A phenylalanine on a surface helix, flanked by charged and polar side chains, marks the binding site on this target, a Dabb family protein from Actinomycetes. None of the binders here has been made or assayed, so every structure and outcome is a prediction.

Target sequence: MIAHLVAFTFKPEVTDEQISGLTAALTALGAELPSVKAYLAGPNLHLRPQGADYGVLAVVEDQAGLDAYLDSPQHKQAFTDYLGPMTQSRSAVQIPFSADVFAALTG

Starting binder sequence: SELEKAEKLRDETWAKNAKKIKKMRKKAEKIVEKAKKAGKSKKKVKKIKEKEMRKLNKFFDYMMAVHDYLIEVVQEAREAEEAEKANQ

Modelled complex:
């Protein structure tokens, strides 16, 4: 399995309304897309003073699952409506982990 | 400033491209609906939809590439401005 992690830094003028709209759109697509096995999206808690503004975790089976998520109309719409106008920078990483580990954590 | 010029270019470029892709999506929807109303087969309608989706996907990839480049230009301009302050 693959954990696709993205950290976003937003422009200074980004509002709480935009963040709430983004989170609603991402949460809806995470629940809707069958390629997405687990999903989290939300603002950074800032339990440490440094770091990005917002995080997304998408768990997918393999590269085909990742491509189905990234290339989905829902994901492109979220970028068009929210992430494009909001984002100052982003950084993404894909980390492999076993299906047995995923089942143990979600079970 | 160079930072302000870069930020304006980034934001205006995304806004222009976002408006364009929204218009392209509406046009693609009309093309597909026109084919359905003309009584074309389900197979023919599917091929038309796939052709229109390929156009939209190609433009979206372009939008993302340009936006990612302009984000880098803004970051470079910010770093240059910060370096200049550190030397004062």
């Amino acid at each position: 399995m693959i954990a696709h992690l993205v950290a976003f830094t937003f422009k200074p003028e980004v509002t709480d309304e935009q963040i709430s709209g983004l989170t609603a759109a991402l949460t809806a697509l995470g629940a809707e897309l069958p390629s997405v096995k687990a999903y989290l999206a939300g603002p950074n808690l800032h339990l440490r003073p440094q770091g990005a503004d917002y995080g997304v975790l998408a768990v997918v089976e393999d590269q085909a699952g990742l491509d189905a998520y990234l290339d989905s109309p829902q994901h492109k719409q979220a970028f068009t409506d929210y992430l494009g106008p909001m984002t100052q920078s982003r950084s993404a990483v894909q980390i492999p982990f076993s299906a047995d580990v995923f089942a143990a954590l979600t079970g | 400033s160079e930072l302000e010029k870069a930020e304006k270019l980034r934001d205006e470029t995304w806004a222009k491209n976002a408006k364009k892709i929204k218009k392209m999506r509406k046009k693609a929807e009309k093309i597909v609906e026109k084919a359905k109303k003309a009584g074309k087969s389900k197979k023919k309608v599917k091929k038309i939809k796939e052709k229109e989706m390929r156009k939209l996907n190609k433009f979206f990839d372009y939008m993302m590439a340009v936006h990612d480049y302009l984000i880098e230009v803004v970051q470079e301009a910010r770093e240059a401005e910060e370096a200049e302050k550190a030397n004062q």

That phenylalanine is the target's Phe79, and the 88-residue minibinder lays two helices across the surface around it. Every substitution is made in the binder, and each design is built from and compared with the parent sequence, meaning the best one so far.

On the binder's second helix, Phe60 rests against the target's Lys76 and Phe79. What is the effect of glutamate in place of Phe60?

Result: The design is far inferior by the score, and no reliable bound structure emerges. A carboxylate is probably a poor partner for an aromatic ring and the hydrocarbon stem of a lysine.

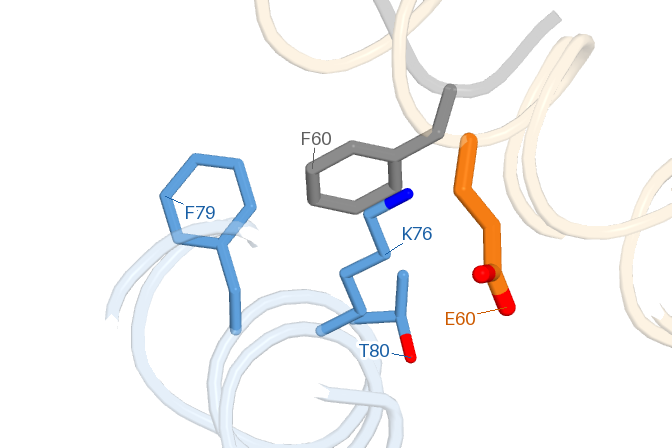
Glutamate in place of Phe60 near target Lys76, Phe79 and Thr80, with the old side chain gray, the new one orange and target residues blue. The close-ups each come from a single predicted structure, whose polar contacts are dashed; the text follows the consensus of the predictions, so the two can differ.

Asp11, on the binder's first helix, forms a salt bridge with target Lys11 and lies near the like charge of target Glu13. How does glutamate in place of Asp11 fare?

Result: By the score it is far inferior, and the binder's placement becomes uncertain. The charge is unchanged, so the extra methylene may misalign the bridge or bring the acid nearer Glu13.

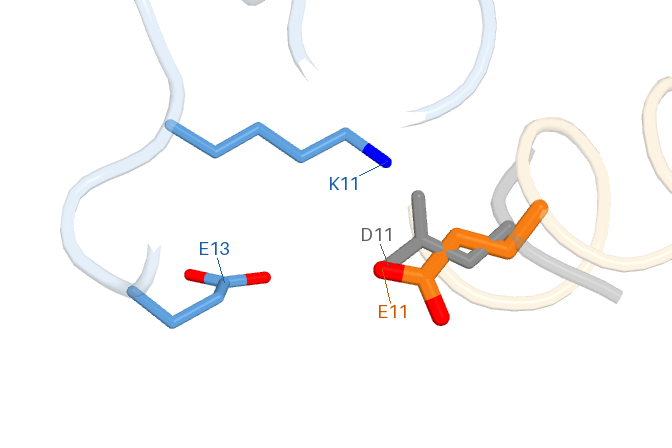
Glutamate in place of Asp11, with target Lys11 and Glu13.

What follows from serine in place of Phe60, which covers target Lys76 and Phe79, together with glutamate in place of Arg78, a second-helix residue lying against target Gln88?

Result: The pair is inferior by the score and yields no dependable pose. Lost aromatic packing is a plausible cause, though either substitution could contribute.

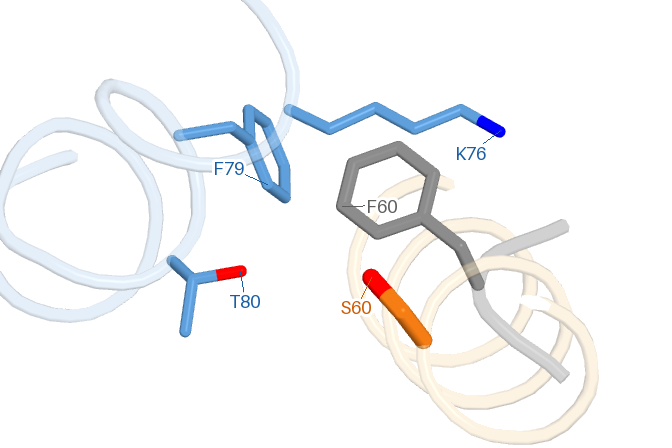
Serine in place of Phe60, with target Lys76, Phe79 and Thr80.

The binder's Tyr69, on the second helix, makes no lasting contact with the target. What does phenylalanine in place of Tyr69 do?

Result: The design is about level by the score and is not kept. The new ring also stays clear of the target, suggesting that the hydroxyl matters little to the interface.

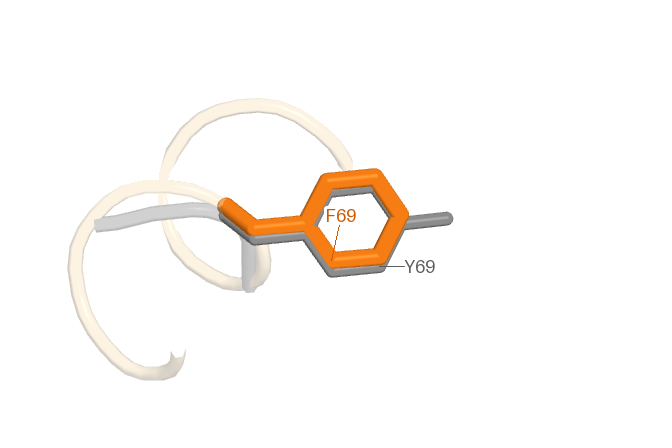
Phenylalanine in place of Tyr69, with no target residue near enough to draw.

From the binder's first helix, Trp14 spreads over target Thr80, Gly84 and Pro85. How does serine in place of Trp14 compare?

Result: It is far inferior by the score, with no trustworthy bound arrangement. Glycine and proline offer a surface that a broad, flat indole can cover, and serine is probably too small to do so.

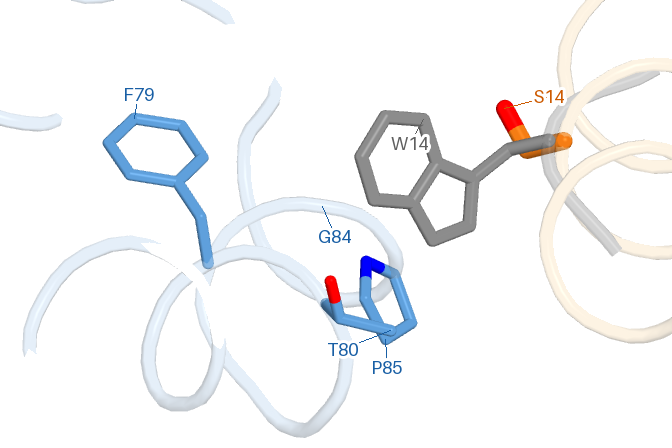
Serine in place of Trp14, overlaid on the parent's pose, with target Phe79, Thr80, Gly84 and Pro85.

Lys22, on the binder's first helix, pairs its charge with target Asp81. What happens with isoleucine in place of Lys22?

Result: This design is far inferior by the score and cannot be placed with confidence. Isoleucine forms no salt bridge, so it likely leaves the target's acid without a partner.

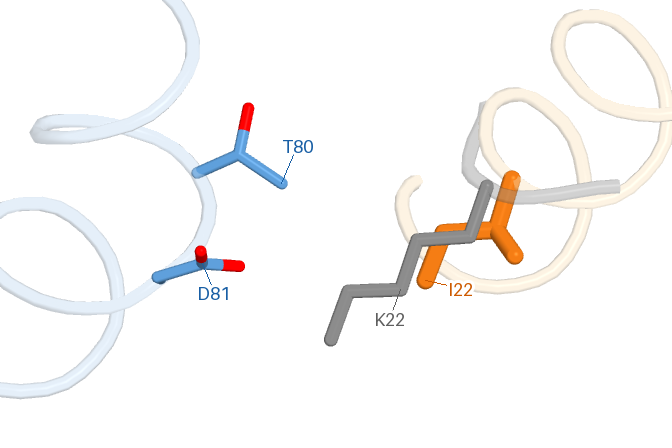
Isoleucine in place of Lys22, overlaid on the parent's pose, with target Thr80 and Asp81.

One turn along, the binder's Arg25 hydrogen-bonds to target Gln77 and Thr80. What comes of methionine in place of Arg25?

Result: Far superior by the score, this becomes the parent sequence. Met25 settles against target Lys76. Elsewhere, binder Trp14 gains a hydrogen bond to the backbone of target Thr80, while binder Met53 and Asn57 gain packing with target Pro73 and Asp71, respectively. A flexible, uncharged side chain probably suits the neighboring lysine better than another positive charge, letting both helices sit more snugly.

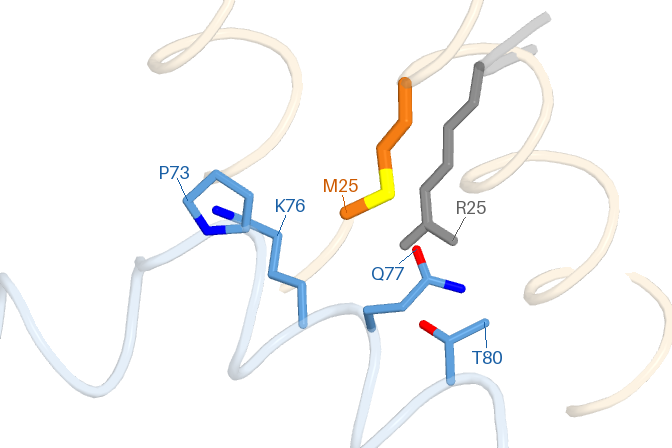
Methionine in place of Arg25, with target Pro73, Lys76, Gln77 and Thr80.

On the binder's second helix, Phe60 meets target Lys76 and Phe79, and Asp68 forms a salt bridge with target Arg90. How does tyrosine in place of Phe60 fare alongside proline in place of Asp68?

Result: The combination is far inferior by the score, and its pose is unresolved. Proline removes the charge and tends to break helices, while tyrosine's hydroxyl may crowd the interface. Their effects cannot be separated.

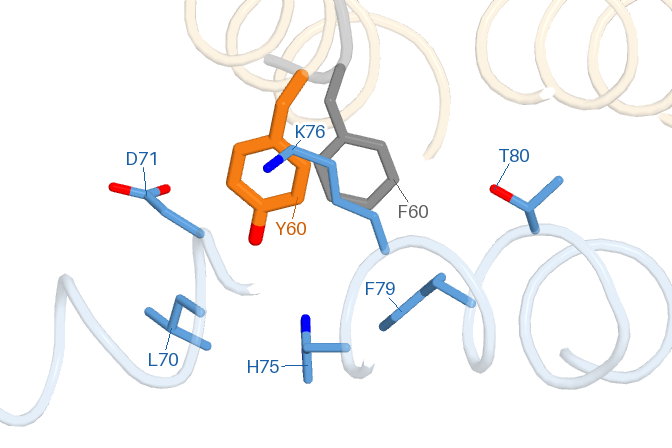
Tyrosine in place of Phe60, overlaid on the parent's pose, with target Leu70, Asp71, His75, Lys76, Phe79 and Thr80.

What about isoleucine in place of Met53, which leans from the second helix onto target Pro73, plus isoleucine in place of Asp68, the partner of target Arg90?

Result: By the score the design is far inferior, and it lacks a credible bound structure. Losing the salt bridge may be responsible, as may the stiffer, branched side chain beside Pro73.

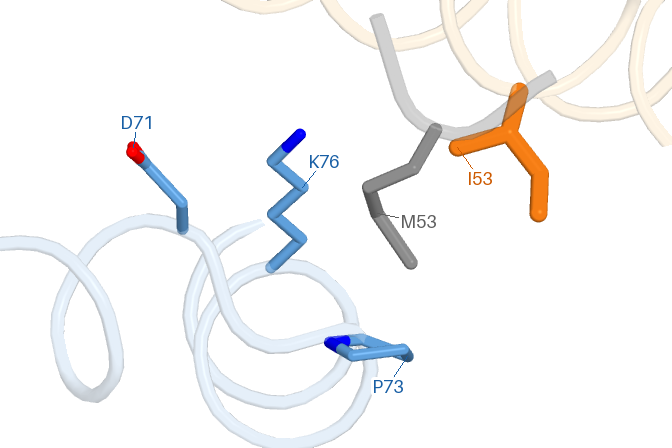
Isoleucine in place of Met53, with target Asp71, Pro73 and Lys76.

Also on the second helix, binder Asn57 contacts target Asp71 and hydrogen-bonds to target Lys76, while binder Ile71 grazes target Thr87, Gln88 and Ser89. What follows from threonine in place of Asn57 and arginine in place of Ile71?

Result: This pair is far inferior by the score, leaving the binder's position in doubt. Threonine may not reach the lysine, and the new arginine may be repelled by target Arg90.

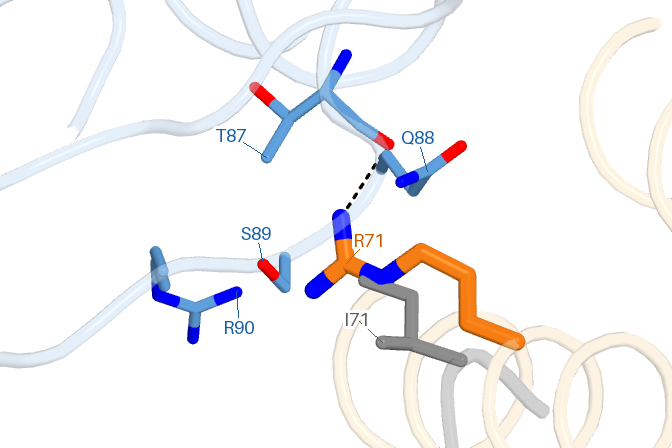
Arginine in place of Ile71, with target Thr87, Gln88, Ser89 and Arg90.

Binder Lys22 touches target Thr80 and bridges to Asp81, and binder Met53 rests on target Pro73. How does arginine in place of Lys22 perform with glutamine in place of Met53?

Result: The design is superior by the score, and both substitutions carry forward. Arg22 keeps both of lysine's contacts, and Gln53 hydrogen-bonds to the backbone of target Asp71, although binder Arg78 loses a hydrogen bond to target Gln88. The gain could come from the new bond or from arginine's broader charged group.

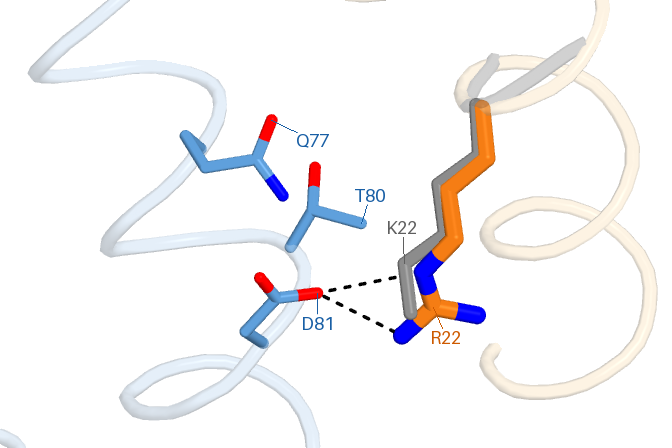
Arginine in place of Lys22, with target Gln77, Thr80 and Asp81.

Ala18, on the binder's first helix, only brushes target Thr80. What does serine in place of Ala18 do?

Result: It is inferior by the score. Ser18 makes the same faint contact, but binder Trp14 loses its hydrogen bond to target Thr80, and binder Ile21 its packing there. Binder Met25 and Arg78 gain contacts with target Pro73 and Gln88, apparently without compensating. Serine's polarity or weaker helix preference may unsettle this stretch.

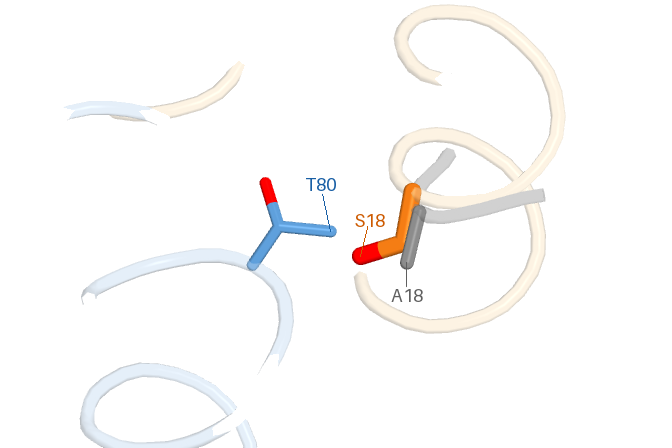
Serine in place of Ala18, with target Thr80.

Binder Phe60 still lies against target Lys76 and Phe79. What does serine in place of Phe60 do by itself?

Result: The design is far inferior by the score. Ser60 reaches target Lys76 but not Phe79, and binder Trp14 loses its hydrogen bond to target Thr80, though binder Arg78 regains its bond to target Gln88. With the substitution isolated, the missing ring is the likely cause.

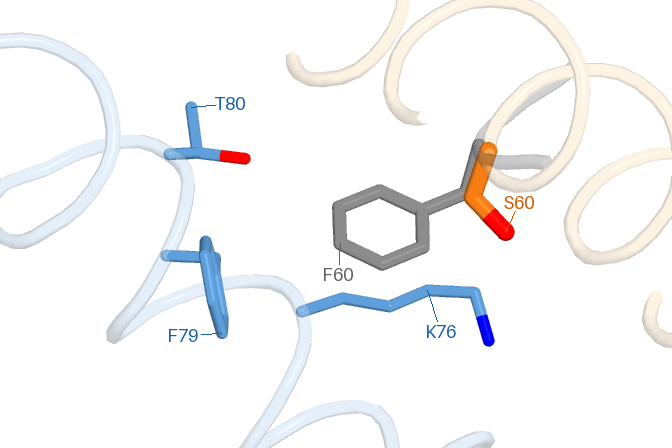
Serine in place of Phe60, with target Lys76, Phe79 and Thr80.

Binder Arg22 engages target Thr80 and Asp81, and binder Asn57 engages target Asp71 and Lys76. What happens with lysine in place of Arg22 and phenylalanine in place of Asn57?

Result: Far inferior by the score, this design has no convincing pose. Lysine serves at position 22 in earlier parent sequences, so suspicion falls mainly on phenylalanine, which is bulky and cannot supply asparagine's hydrogen bond.

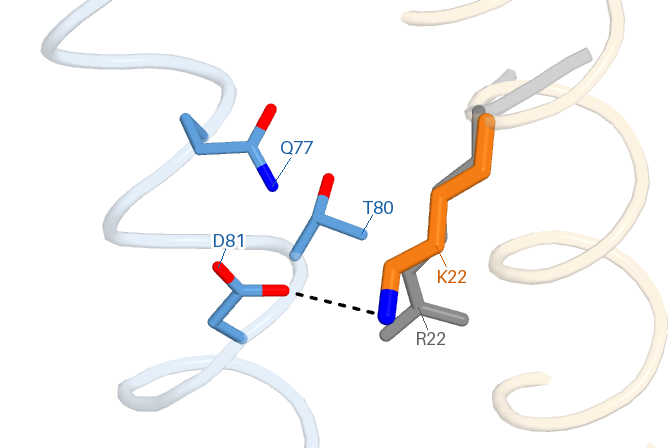
Lysine in place of Arg22, with target Gln77, Thr80 and Asp81.

On the binder's second helix, Leu56 skims target Lys76, while His67 sits against target Gly84 and hydrogen-bonds to its backbone. How does aspartate in place of Leu56 fare with glutamine in place of His67?

Result: The pair is superior by the score and joins the parent sequence. Gln67 keeps the backbone bond, and Asp56 only skims the lysine. Binder Met25 gains packing with target Pro73, while binder Gln53 loses its bond to target Asp71. An acid near Lys76 may help electrostatically, but the contacts do not clearly explain the gain.

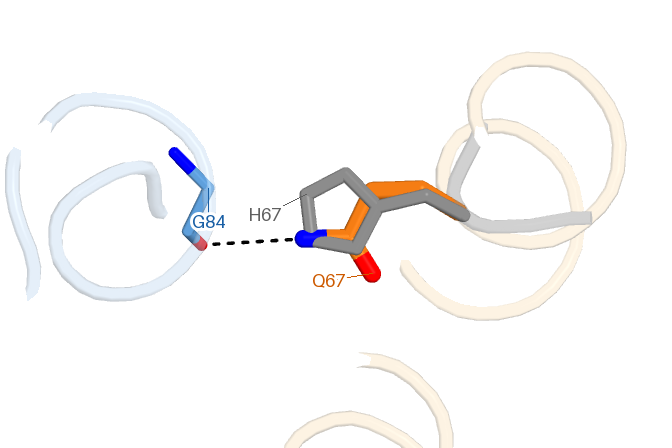
Glutamine in place of His67, with target Gly84.

On the first helix, binder Ile21 and Arg22 both press on target Thr80, and Arg22 pairs with target Asp81. What comes of histidine in place of Ile21 and asparagine in place of Arg22?

Result: By the score, the design is far inferior. His21 contacts target Lys76 instead, Asn22 hardly reaches Thr80, and the Asp81 bridge disappears. Binder Trp14 also loses its hold on Thr80. These losses probably outweigh a new salt bridge between binder Asp56 and target Lys76.

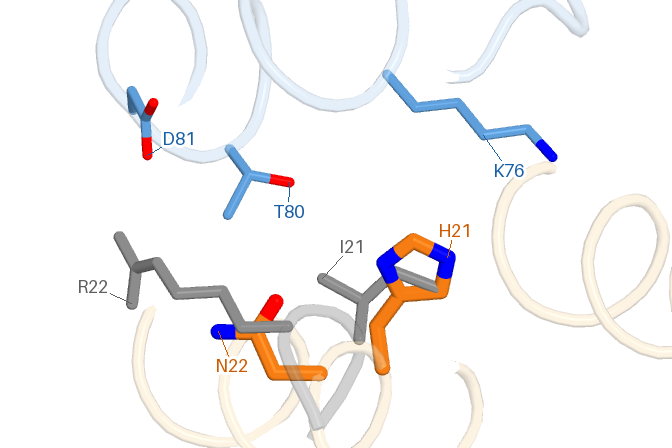
Asparagine in place of Arg22 and histidine in place of Ile21, with target Lys76, Thr80 and Asp81.

Arg10, on the binder's first helix, lies against target Lys11 despite their like charges, and binder Ala18 lightly touches target Thr80. What is the effect of valine in place of Arg10 with lysine in place of Ala18?

Result: The design is far inferior by the score. Val10 has no stable target contact, and Lys18 packs against target Thr80 while binder Arg22 ceases to. Crowding there, or lost packing at target Lys11, may cost more than relieving the repulsion saves.

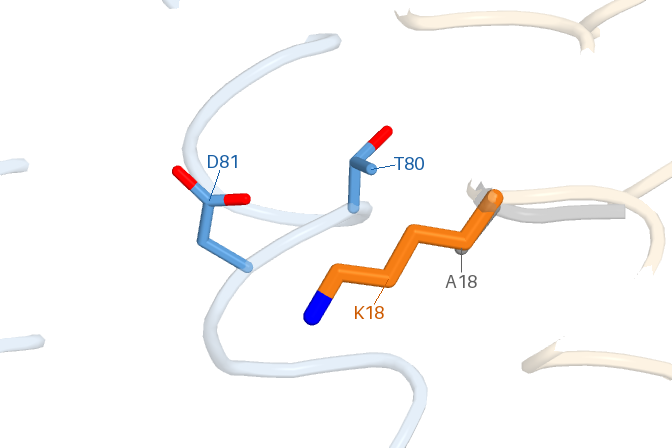
Lysine in place of Ala18, with target Thr80 and Asp81.

The best design overall carries arginine in place of Lys22, methionine in place of Arg25, glutamine in place of Met53, aspartate in place of Leu56 and glutamine in place of His67. It is far superior to the start by the score, and its interface is predicted with confidence.

Final binder sequence: SELEKAEKLRDETWAKNAKKIRKMMKKAEKIVEKAKKAGKSKKKVKKIKEKEQRKDNKFFDYMMAVQDYLIEVVQEAREAEEAEKANQ

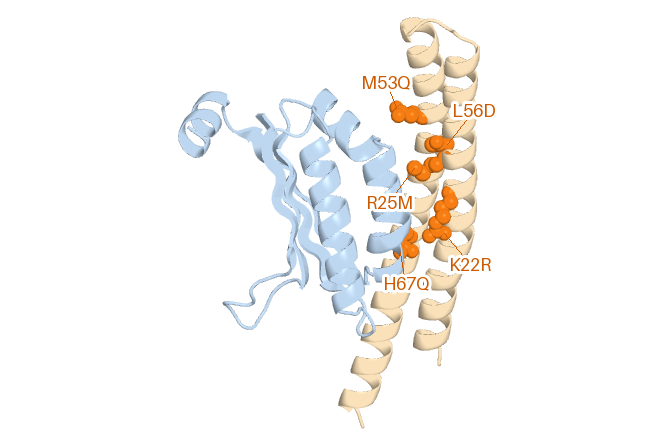
The whole final complex, with the target pale blue, the binder pale orange and side chains that differ from the start as orange spheres.

Against this target, the predictions favor an aromatic center: binder Trp14 over target Phe79, Thr80, Gly84 and Pro85, and binder Phe60 against target Lys76 and Phe79. Binder Ile21 and Met64 add nonpolar packing on target Thr80 and Phe79, respectively. At binder position 25, beside target Lys76, methionine is strongly preferred to arginine.

Around that center, the predictions favor matched charges: binder Asp11 for target Lys11, arginine or lysine at binder position 22 for target Asp81, and binder Asp68 for target Arg90. They also favor the binder's polar Gln53, Asp56, Asn57 and Gln67, although the evidence for these and for Asp68 comes only from paired substitutions.

The changes to avoid, by the same predictions, are trading either central aromatic residue for a small or charged one, lengthening Asp11, removing the positive charge at position 22 and putting serine in place of Ala18. A bulky side chain at binder position 18 or 57, or a proline within the second helix, is probably unfavorable too.